The target is a bacterial toxin.

Target sequence: MSRADFTVVLSELAALDLADILQYTLEQWGERQMNLYAAKLNRGVRQLAANPQLGKPREDWFPGCRCFPVEHHLALYAVVEHEVRIARFFHERVDVPRHLP

Starting binder sequence: MTLKELLKKYWKILINVLTILISVLDEEQFKKLFPKVLKRVYEKFSEKSGGFSPIDFVESALEALEESDFDDEEQKEKIREGFKNYIKELKEQQ

Backbone model:
């Protein structure tokens, strides 16, 4: 069952967001905490891969957008065919419309 | 050079490696492998006085994978293939 997960694809912007999050965590709290946080972000991504419907629809942000909280961040994604395409990772306190095109 | 500085210098390579891992691993597997990848990367960097390359980065990740003891060989093979394909791509850019 869980082995039939959706394929996860990160956009270039999502990858840059992830890099920024992990670099900040490393600088503020060290390698151990960065590794633990990366694992928690991965857990959230795998939850979406197993059940893409978990995220809240946010068509007002962009067409097909869903959002799903992962720890202190918000994953913005869309489901296309059998793929979960992660568009962005924003901090939970970010005003998303201000940071979208 | 610190680990922070090394990761910043090679952040695009790091993200490609991370994308491969996240696409395949569950949380428990990720928690075991990702720190070993970073440790192996830093060890390889420390051994090579000024000659560390993007290929060295990904080869270090592959070494960490091969030393791991996954229960699911299919997942391990998917990651191995991903790393090897990425190494091939990097070599073609040189």
């Amino acid at each position: 069952m869980s082995r039939a997960d959706f394929t996860v694809v990160l956009s270039e912007l999502a990858a840059l967001d992830l890099a920024d999050i992990l670099q900040y965590t490393l600088e503020q709290w060290g390698e151990r905490q960065m590794n633990l946080y990366a694992a928690k972000l991965n857990r959230g991504v795998r939850q979406l891969a197993a059940n893409p419907q978990l995220g809240k629809p946010r068509e007002d942000w962009f067409p097909g957008c869903r959002c799903f909280p992962v720890e202190h961040h918000l994953a913005l994604y869309a489901v296309v065919e059998h793929e979960v395409r992660i568009a962005r990772f924003f901090h939970e306190r970010v005003d998303v419309p201000r940071h979208l095109p | 050079m610190t680990l922070k500085e090394l990761l910043k210098k090679y952040w695009k390579i790091l993200i490609n490696v991370l994308t491969i891992l996240i696409s395949v691993l569950d949380e428990e597997q990720f928690k075991k492998l990702f720190p070993k990848v970073l440790k192996r990367v830093y060890e390889k960097f420390s051994e090579k006085s000024g000659g560390f390359s993007p290929i060295d980065f990904v080869e270090s990740a592959l070494e960490a994978l091969e030393e791991s003891d996954f229960d699911d060989e299919e997942q391990k093979e998917k990651i191995r293939e991903g790393f090897k394909n990425y190494i091939k791509e990097l070599k073609e850019q040189q």

All structures and binding outcomes here are computed predictions, not measurements.

## Design 1: F30A

What happens to binding of the target when the binder carries F30A? Predicted binding deteriorates. Phe30, in the binder's third helix, rests against target Ala38, Ala39 and Asn42, and with alanine there the binder cannot be placed reliably. The small target alanines probably leave room that the ring fills. The starting binder remains the reference, the best design so far and the base for the next mutation.

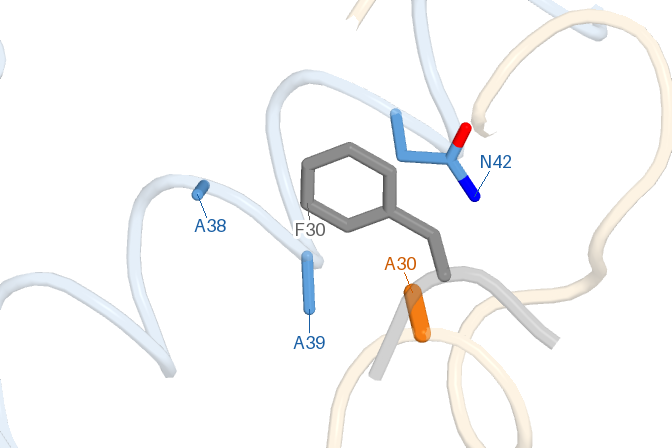
F30A beside target Ala38, Ala39 and Asn42, with the old side chain gray, the new one orange and target residues blue. In every panel, a dashed line is a polar contact in that particular model; the text goes by what most predictions agree on, which may be fewer bonds.

## Design 2: L14F

Does L14F raise binding? It does in the prediction, by a wide margin. Leu14, in the binder's second helix, has no consistent contact, whereas Phe14 lies against target Ala19, perhaps because the ring reaches farther. Binder Trp11, Ile15 and Leu18 also gain contacts with target Asp20, Leu16 and Leu22, respectively, while binder Ile22 loses target Val45. This design becomes the reference.

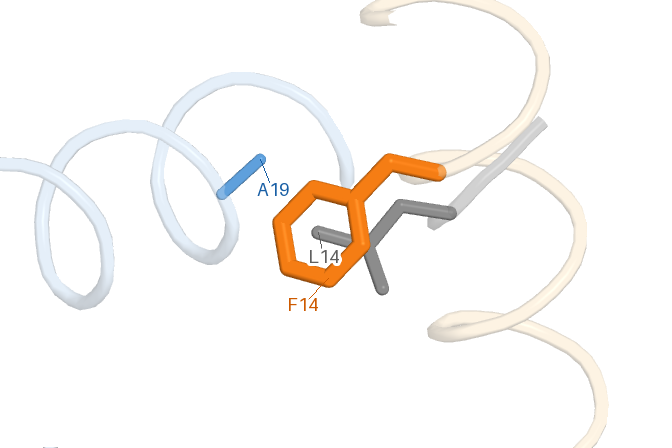
L14F beside target Ala19.

## Design 3: L18A/P35A

Is L18A/P35A an upgrade? No, it is predicted to be a large downgrade. In the reference, binder Leu18 in the second helix meets target Leu18 and Leu22, and binder Pro35 in the third meets target Asn35. The double mutant yields no dependable complex. Lost hydrophobic packing is a plausible cause, but the two effects cannot be separated.

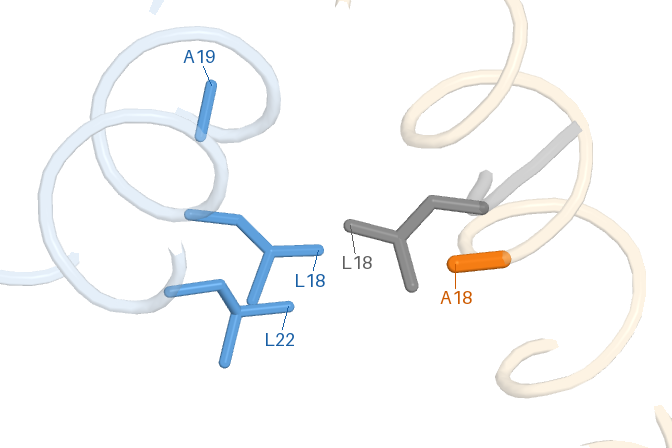
L18A beside target Leu18, Ala19 and Leu22.

## Design 4: K8Y

Compared with the reference, does the K8Y version have improved binding? No, modelled binding has declined. Lys8, in the binder's first helix, only grazes target Gln23, and tyrosine makes fuller contact. However, binder Trp11, Phe14 and Ile15 lose target Asp20, Ala19 and Leu16, respectively. Accommodating the ring may shift the second helix, costing more than it gains.

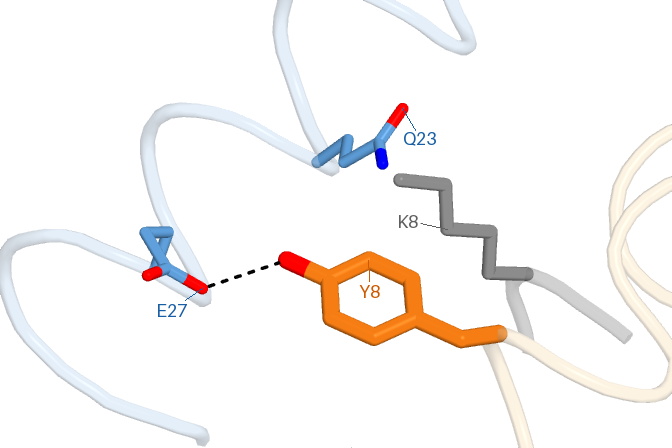
K8Y beside target Gln23 and Glu27.

## Design 5: W11Q/F30Y

What happens to binding when the binder carries W11Q/F30Y? It is predicted to deteriorate sharply, and the bound arrangement becomes uncertain. Glutamine removes the broad ring that Trp11, in the binder's second helix, lays against target Ala19, Asp20 and Gln23. Tyrosine adds a hydroxyl to the ring facing target Ala38, Ala39 and Asn42. Either mutation, or both, could be responsible.

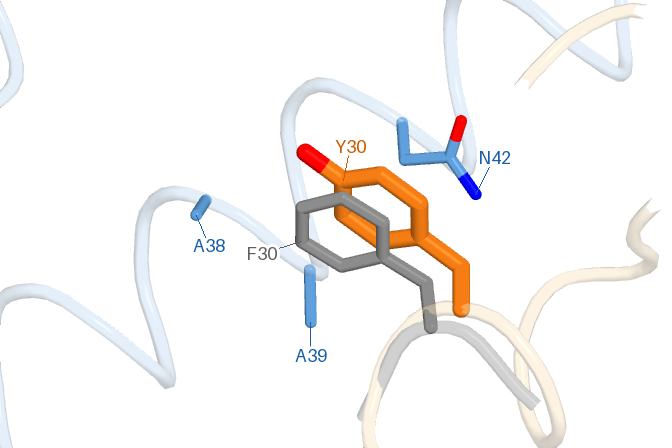
F30Y beside target Ala38, Ala39 and Asn42.

## Design 6: F34M

Does F34M raise binding? It doesn't; it lowers predicted binding. Phe34, in the binder's third helix, sits against target Asn35 and Ala38, while methionine merely brushes Asn35. Binder Trp11 trades target Asp20 for Leu22, Leu26 and Met34, and binder Phe14 and Ile15 lose target Ala19 and Ala15, respectively. This rearrangement suggests that the ring helps seat the neighbouring helix too.

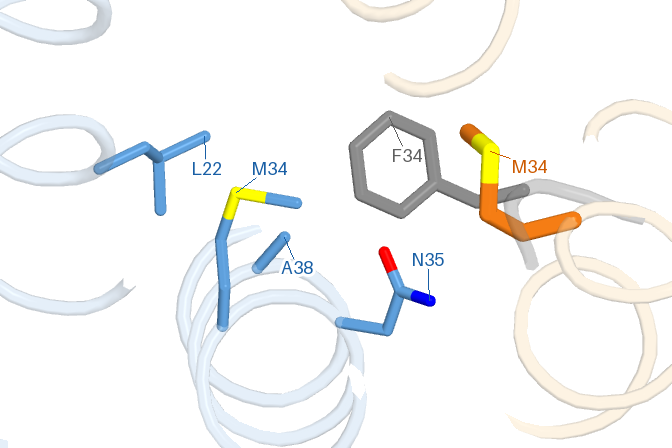
F34M beside target Leu22, Met34, Asn35 and Ala38.

## Design 7: F30W

Is F30W an upgrade? No, the prediction is a steep downgrade, with no trustworthy placement of the binder. Tryptophan is aromatic too, but its double ring may be the wrong size or shape for the spot that binder Phe30 occupies over target Ala38, Ala39 and Asn42.

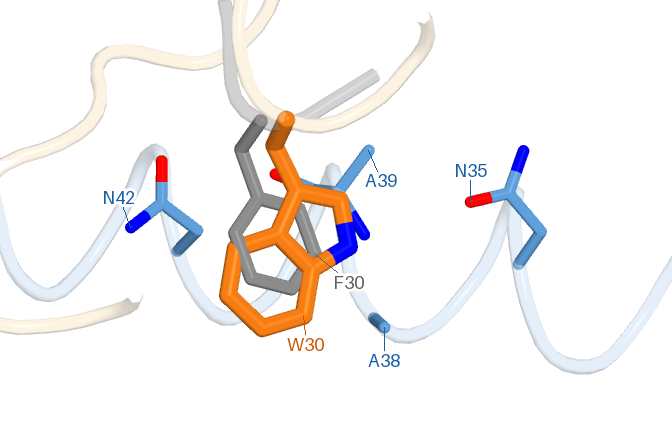
F30W beside target Asn35, Ala38, Ala39 and Asn42.

## Design 8: P35L

Does the P35L version bind better than the reference? No, computed binding has declined greatly. Binder Pro35 nestles against target Asn35, which leucine hardly reaches despite being larger. Binder Trp11, Ile15 and Leu18 also lose target Asp20, Leu16 and Leu22, respectively. Proline restricts the backbone, so it may give the third helix a shape that the wider interface relies on.

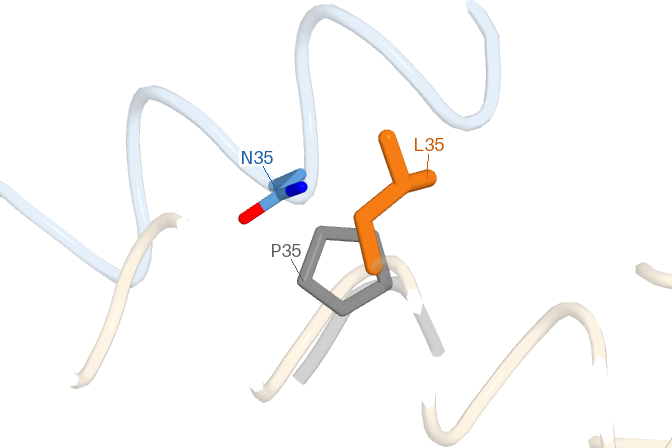
P35L beside target Asn35.

## Design 9: F34L

What happens to binding with F34L? It is expected to deteriorate. Leucine keeps the contact that binder Phe34 has with target Asn35 but loses Ala38. Binder Trp11 leaves target Asp20 for Leu22, Leu26 and a hydrogen bond to the Ala19 backbone, while binder Phe14 and Ile15 again lose target Ala19 and Ala15. As with methionine, hydrophobicity alone seems not to replace the ring.

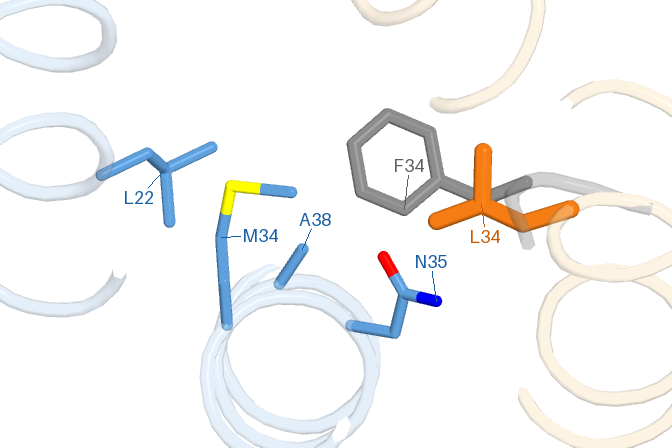
F34L beside target Leu22, Met34, Asn35 and Ala38.

## Design 10: K8H/F30Q

Does K8H/F30Q raise binding? It doesn't; predicted binding falls steeply, and no reliable complex emerges. Binder Lys8 has only a glancing contact with target Gln23, whereas binder Phe30 covers target Ala38, Ala39 and Asn42. That makes F30Q the likelier cause, though this pair alone cannot show it.

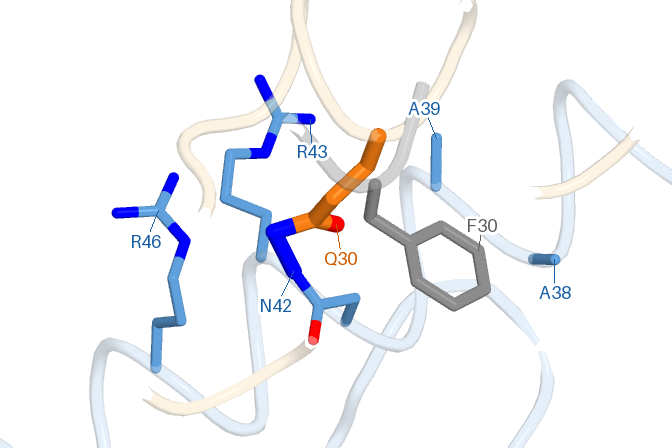
F30Q beside target Ala38, Ala39, Asn42, Arg43 and Arg46.

## Design 11: L18P

Is L18P an upgrade? No, it is a large predicted downgrade that leaves the binder's position unresolved. The mutation removes the side chain that meets target Leu18 and Leu22. Proline also lacks the backbone hydrogen needed for helical hydrogen bonding, so it may distort the binder's second helix.

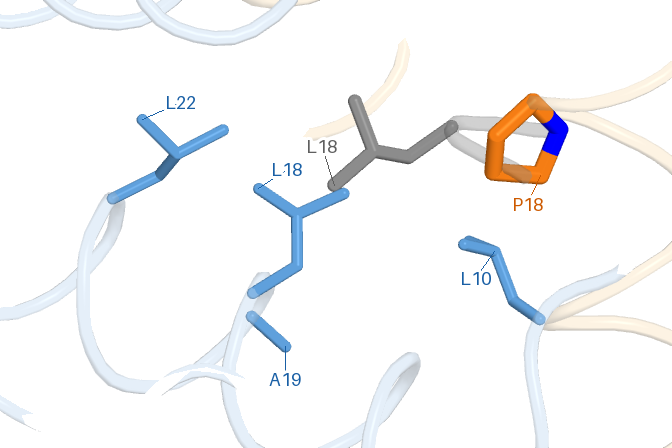
L18P beside target Leu10, Leu18, Ala19 and Leu22.

## Design 12: F34D/K78H

Against the reference, has binding improved in the F34D/K78H version? No, modelled binding has declined severely, with no convincing bound structure. Aspartate puts a short, charged group where binder Phe34 meets target Asn35 and Ala38, and burying a charge is usually costly. Lys78, in the binder's fifth helix, has no regular target contact, so suspicion falls on F34D, although it is not tested alone.

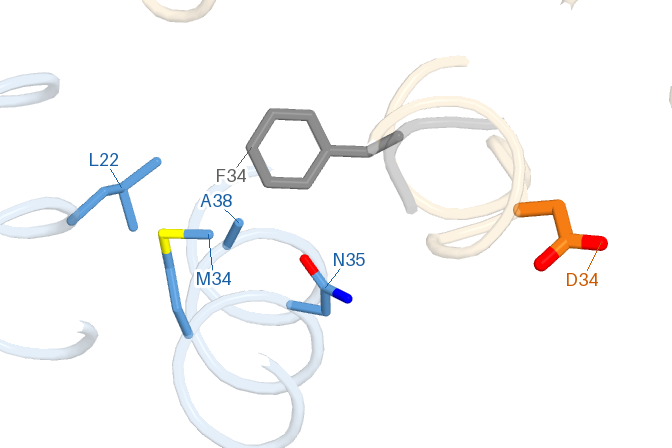
F34D, laid onto the earlier design's pose, beside target Leu22, Met34, Asn35 and Ala38.

## Design 13: F14L/I22V

What happens to binding when the binder carries F14L/I22V? Predicted binding deteriorates greatly, and the complex is no longer well defined. F14L undoes the earlier gain at target Ala19. I22V shortens a second-helix side chain that touches target Leu10, Leu18, Leu41 and Asn42. Both plausibly reduce packing, but valine's share of the loss is unknown.

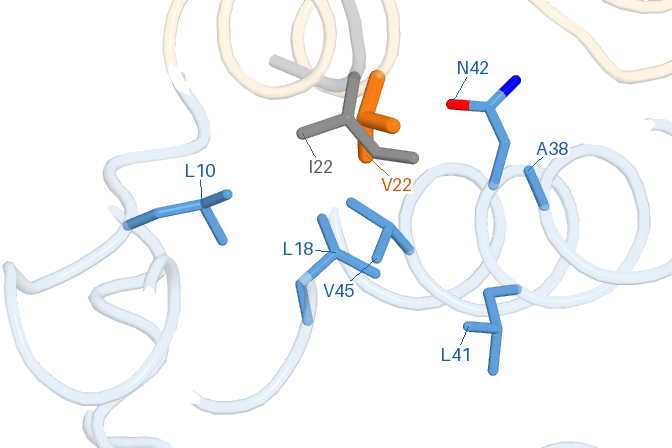
I22V beside target Leu10, Leu18, Ala38, Leu41, Asn42 and Val45.

## Design 14: F30Q

Does F30Q alone raise binding? It doesn't; it sharply lowers computed binding and leaves no dependable placement. Flexible, polar glutamine seems a poor substitute for the ring over target Ala38, Ala39 and Asn42. This mutation is therefore enough to cause a large loss without K8H.

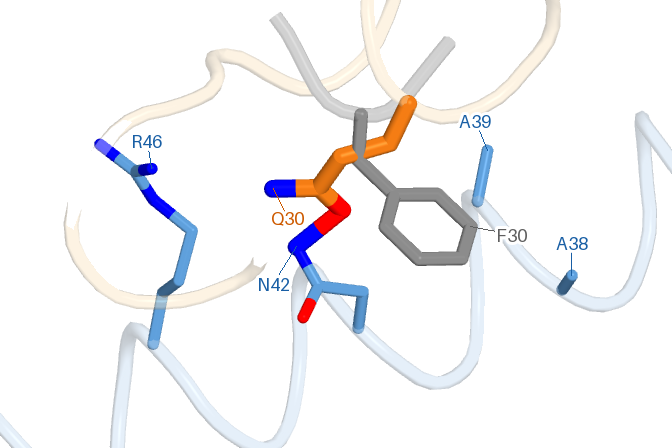
F30Q beside target Ala38, Ala39, Asn42 and Arg46.

## Design 15: F30S

Is F30S an upgrade? No, a major downgrade is predicted, again without a credible complex. Small, polar serine presumably cannot cover target Ala38, Ala39 and Asn42. Smaller, larger and more polar replacements have all fared worse, suggesting a close fit for binder Phe30.

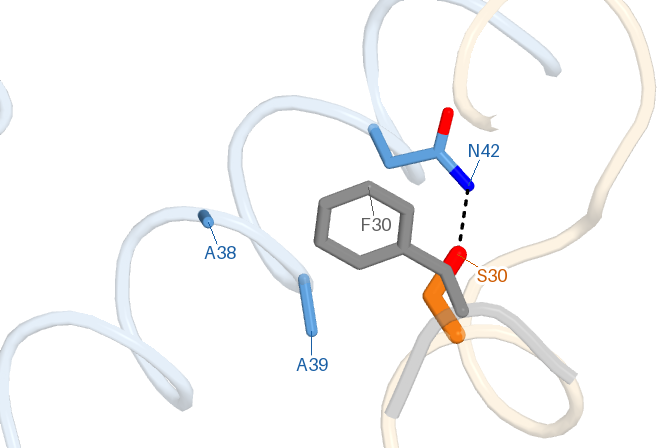
F30S beside target Ala38, Ala39 and Asn42.

## Design 16: S23T

Compared with the reference, does the S23T version have improved binding? Yes, predicted binding has improved greatly. Ser23, in the binder's second helix, has a backbone hydrogen bond with target Arg46. Threonine keeps it and adds packing against target Val8 and Leu10, probably because its extra methyl group suits these nonpolar strand residues. Binder Phe34 also gains target Met34, while binder Ile22 loses target Leu10. The reference now carries L14F/S23T.

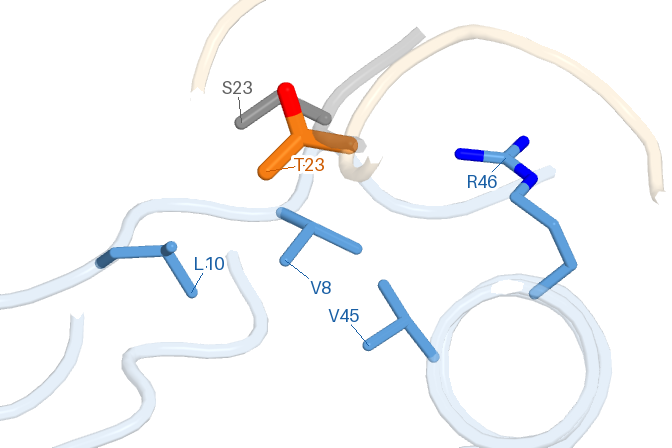
S23T beside target Val8, Leu10, Val45 and Arg46.

## Design 17: W11K/I22F

What happens to binding with W11K/I22F? It is predicted to improve. Binder Lys11 exchanges tryptophan's packing for a salt bridge with the negatively charged target Asp20. Binder Phe22 keeps isoleucine's contacts with target Leu18, Leu41 and Asn42, extends to the hydrophobic Val45 and Phe89, and adds a backbone hydrogen bond with Arg46.

Elsewhere, binder Leu7 and Leu25 gain backbone hydrogen bonds with target Gln23 and Arg46, respectively. Binder Phe14 gains target Gln23, and binder Phe34 loses target Met34. Both mutations make chemical sense, but neither can be credited alone. Both are carried forward.

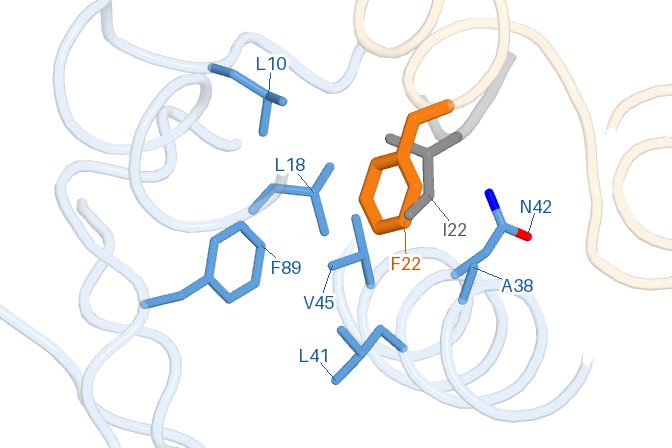
I22F beside target Leu10, Leu18, Ala38, Leu41, Asn42, Val45 and Phe89.

## What the target wants

The best design overall carries W11K/L14F/I22F/S23T. Its interface is modelled with confidence, and its predicted binding is far better than that of the starting binder.

Final binder sequence: MTLKELLKKYKKIFINVLTILFTVLDEEQFKKLFPKVLKRVYEKFSEKSGGFSPIDFVESALEALEESDFDDEEQKEKIREGFKNYIKELKEQQ

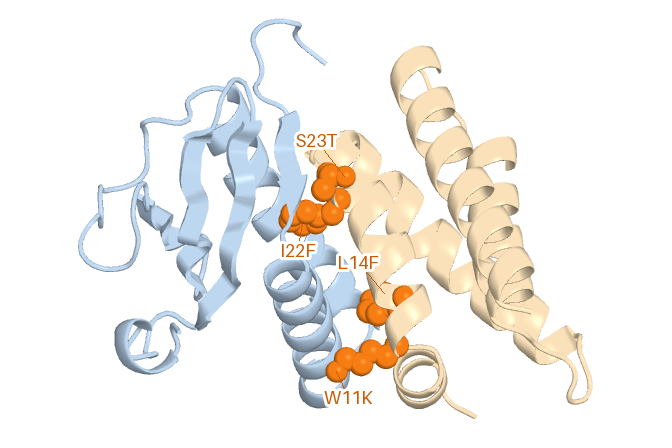
The whole final complex, with the target pale blue, the binder pale orange and side chains that differ from the start as orange spheres.

The predictions favor a largely hydrophobic face on the binder's second helix: Phe14 against target Ala19, binder Leu18 against target Leu18 and Leu22, and binder Thr23 against target Val8 and Leu10. As a pair, they also favor lysine at 11 opposite target Asp20 and phenylalanine at 22 reaching target Val45 and Phe89.

On the binder's third helix, they favor keeping Phe30 over target Ala38, Ala39 and Asn42, phenylalanine at 34 beside target Ala38, and proline at 35 against target Asn35. They disfavor every replacement tried at binder positions 30 and 34, as well as proline at 18, leucine at 35 and tyrosine at 8, where a new local contact comes with losses elsewhere.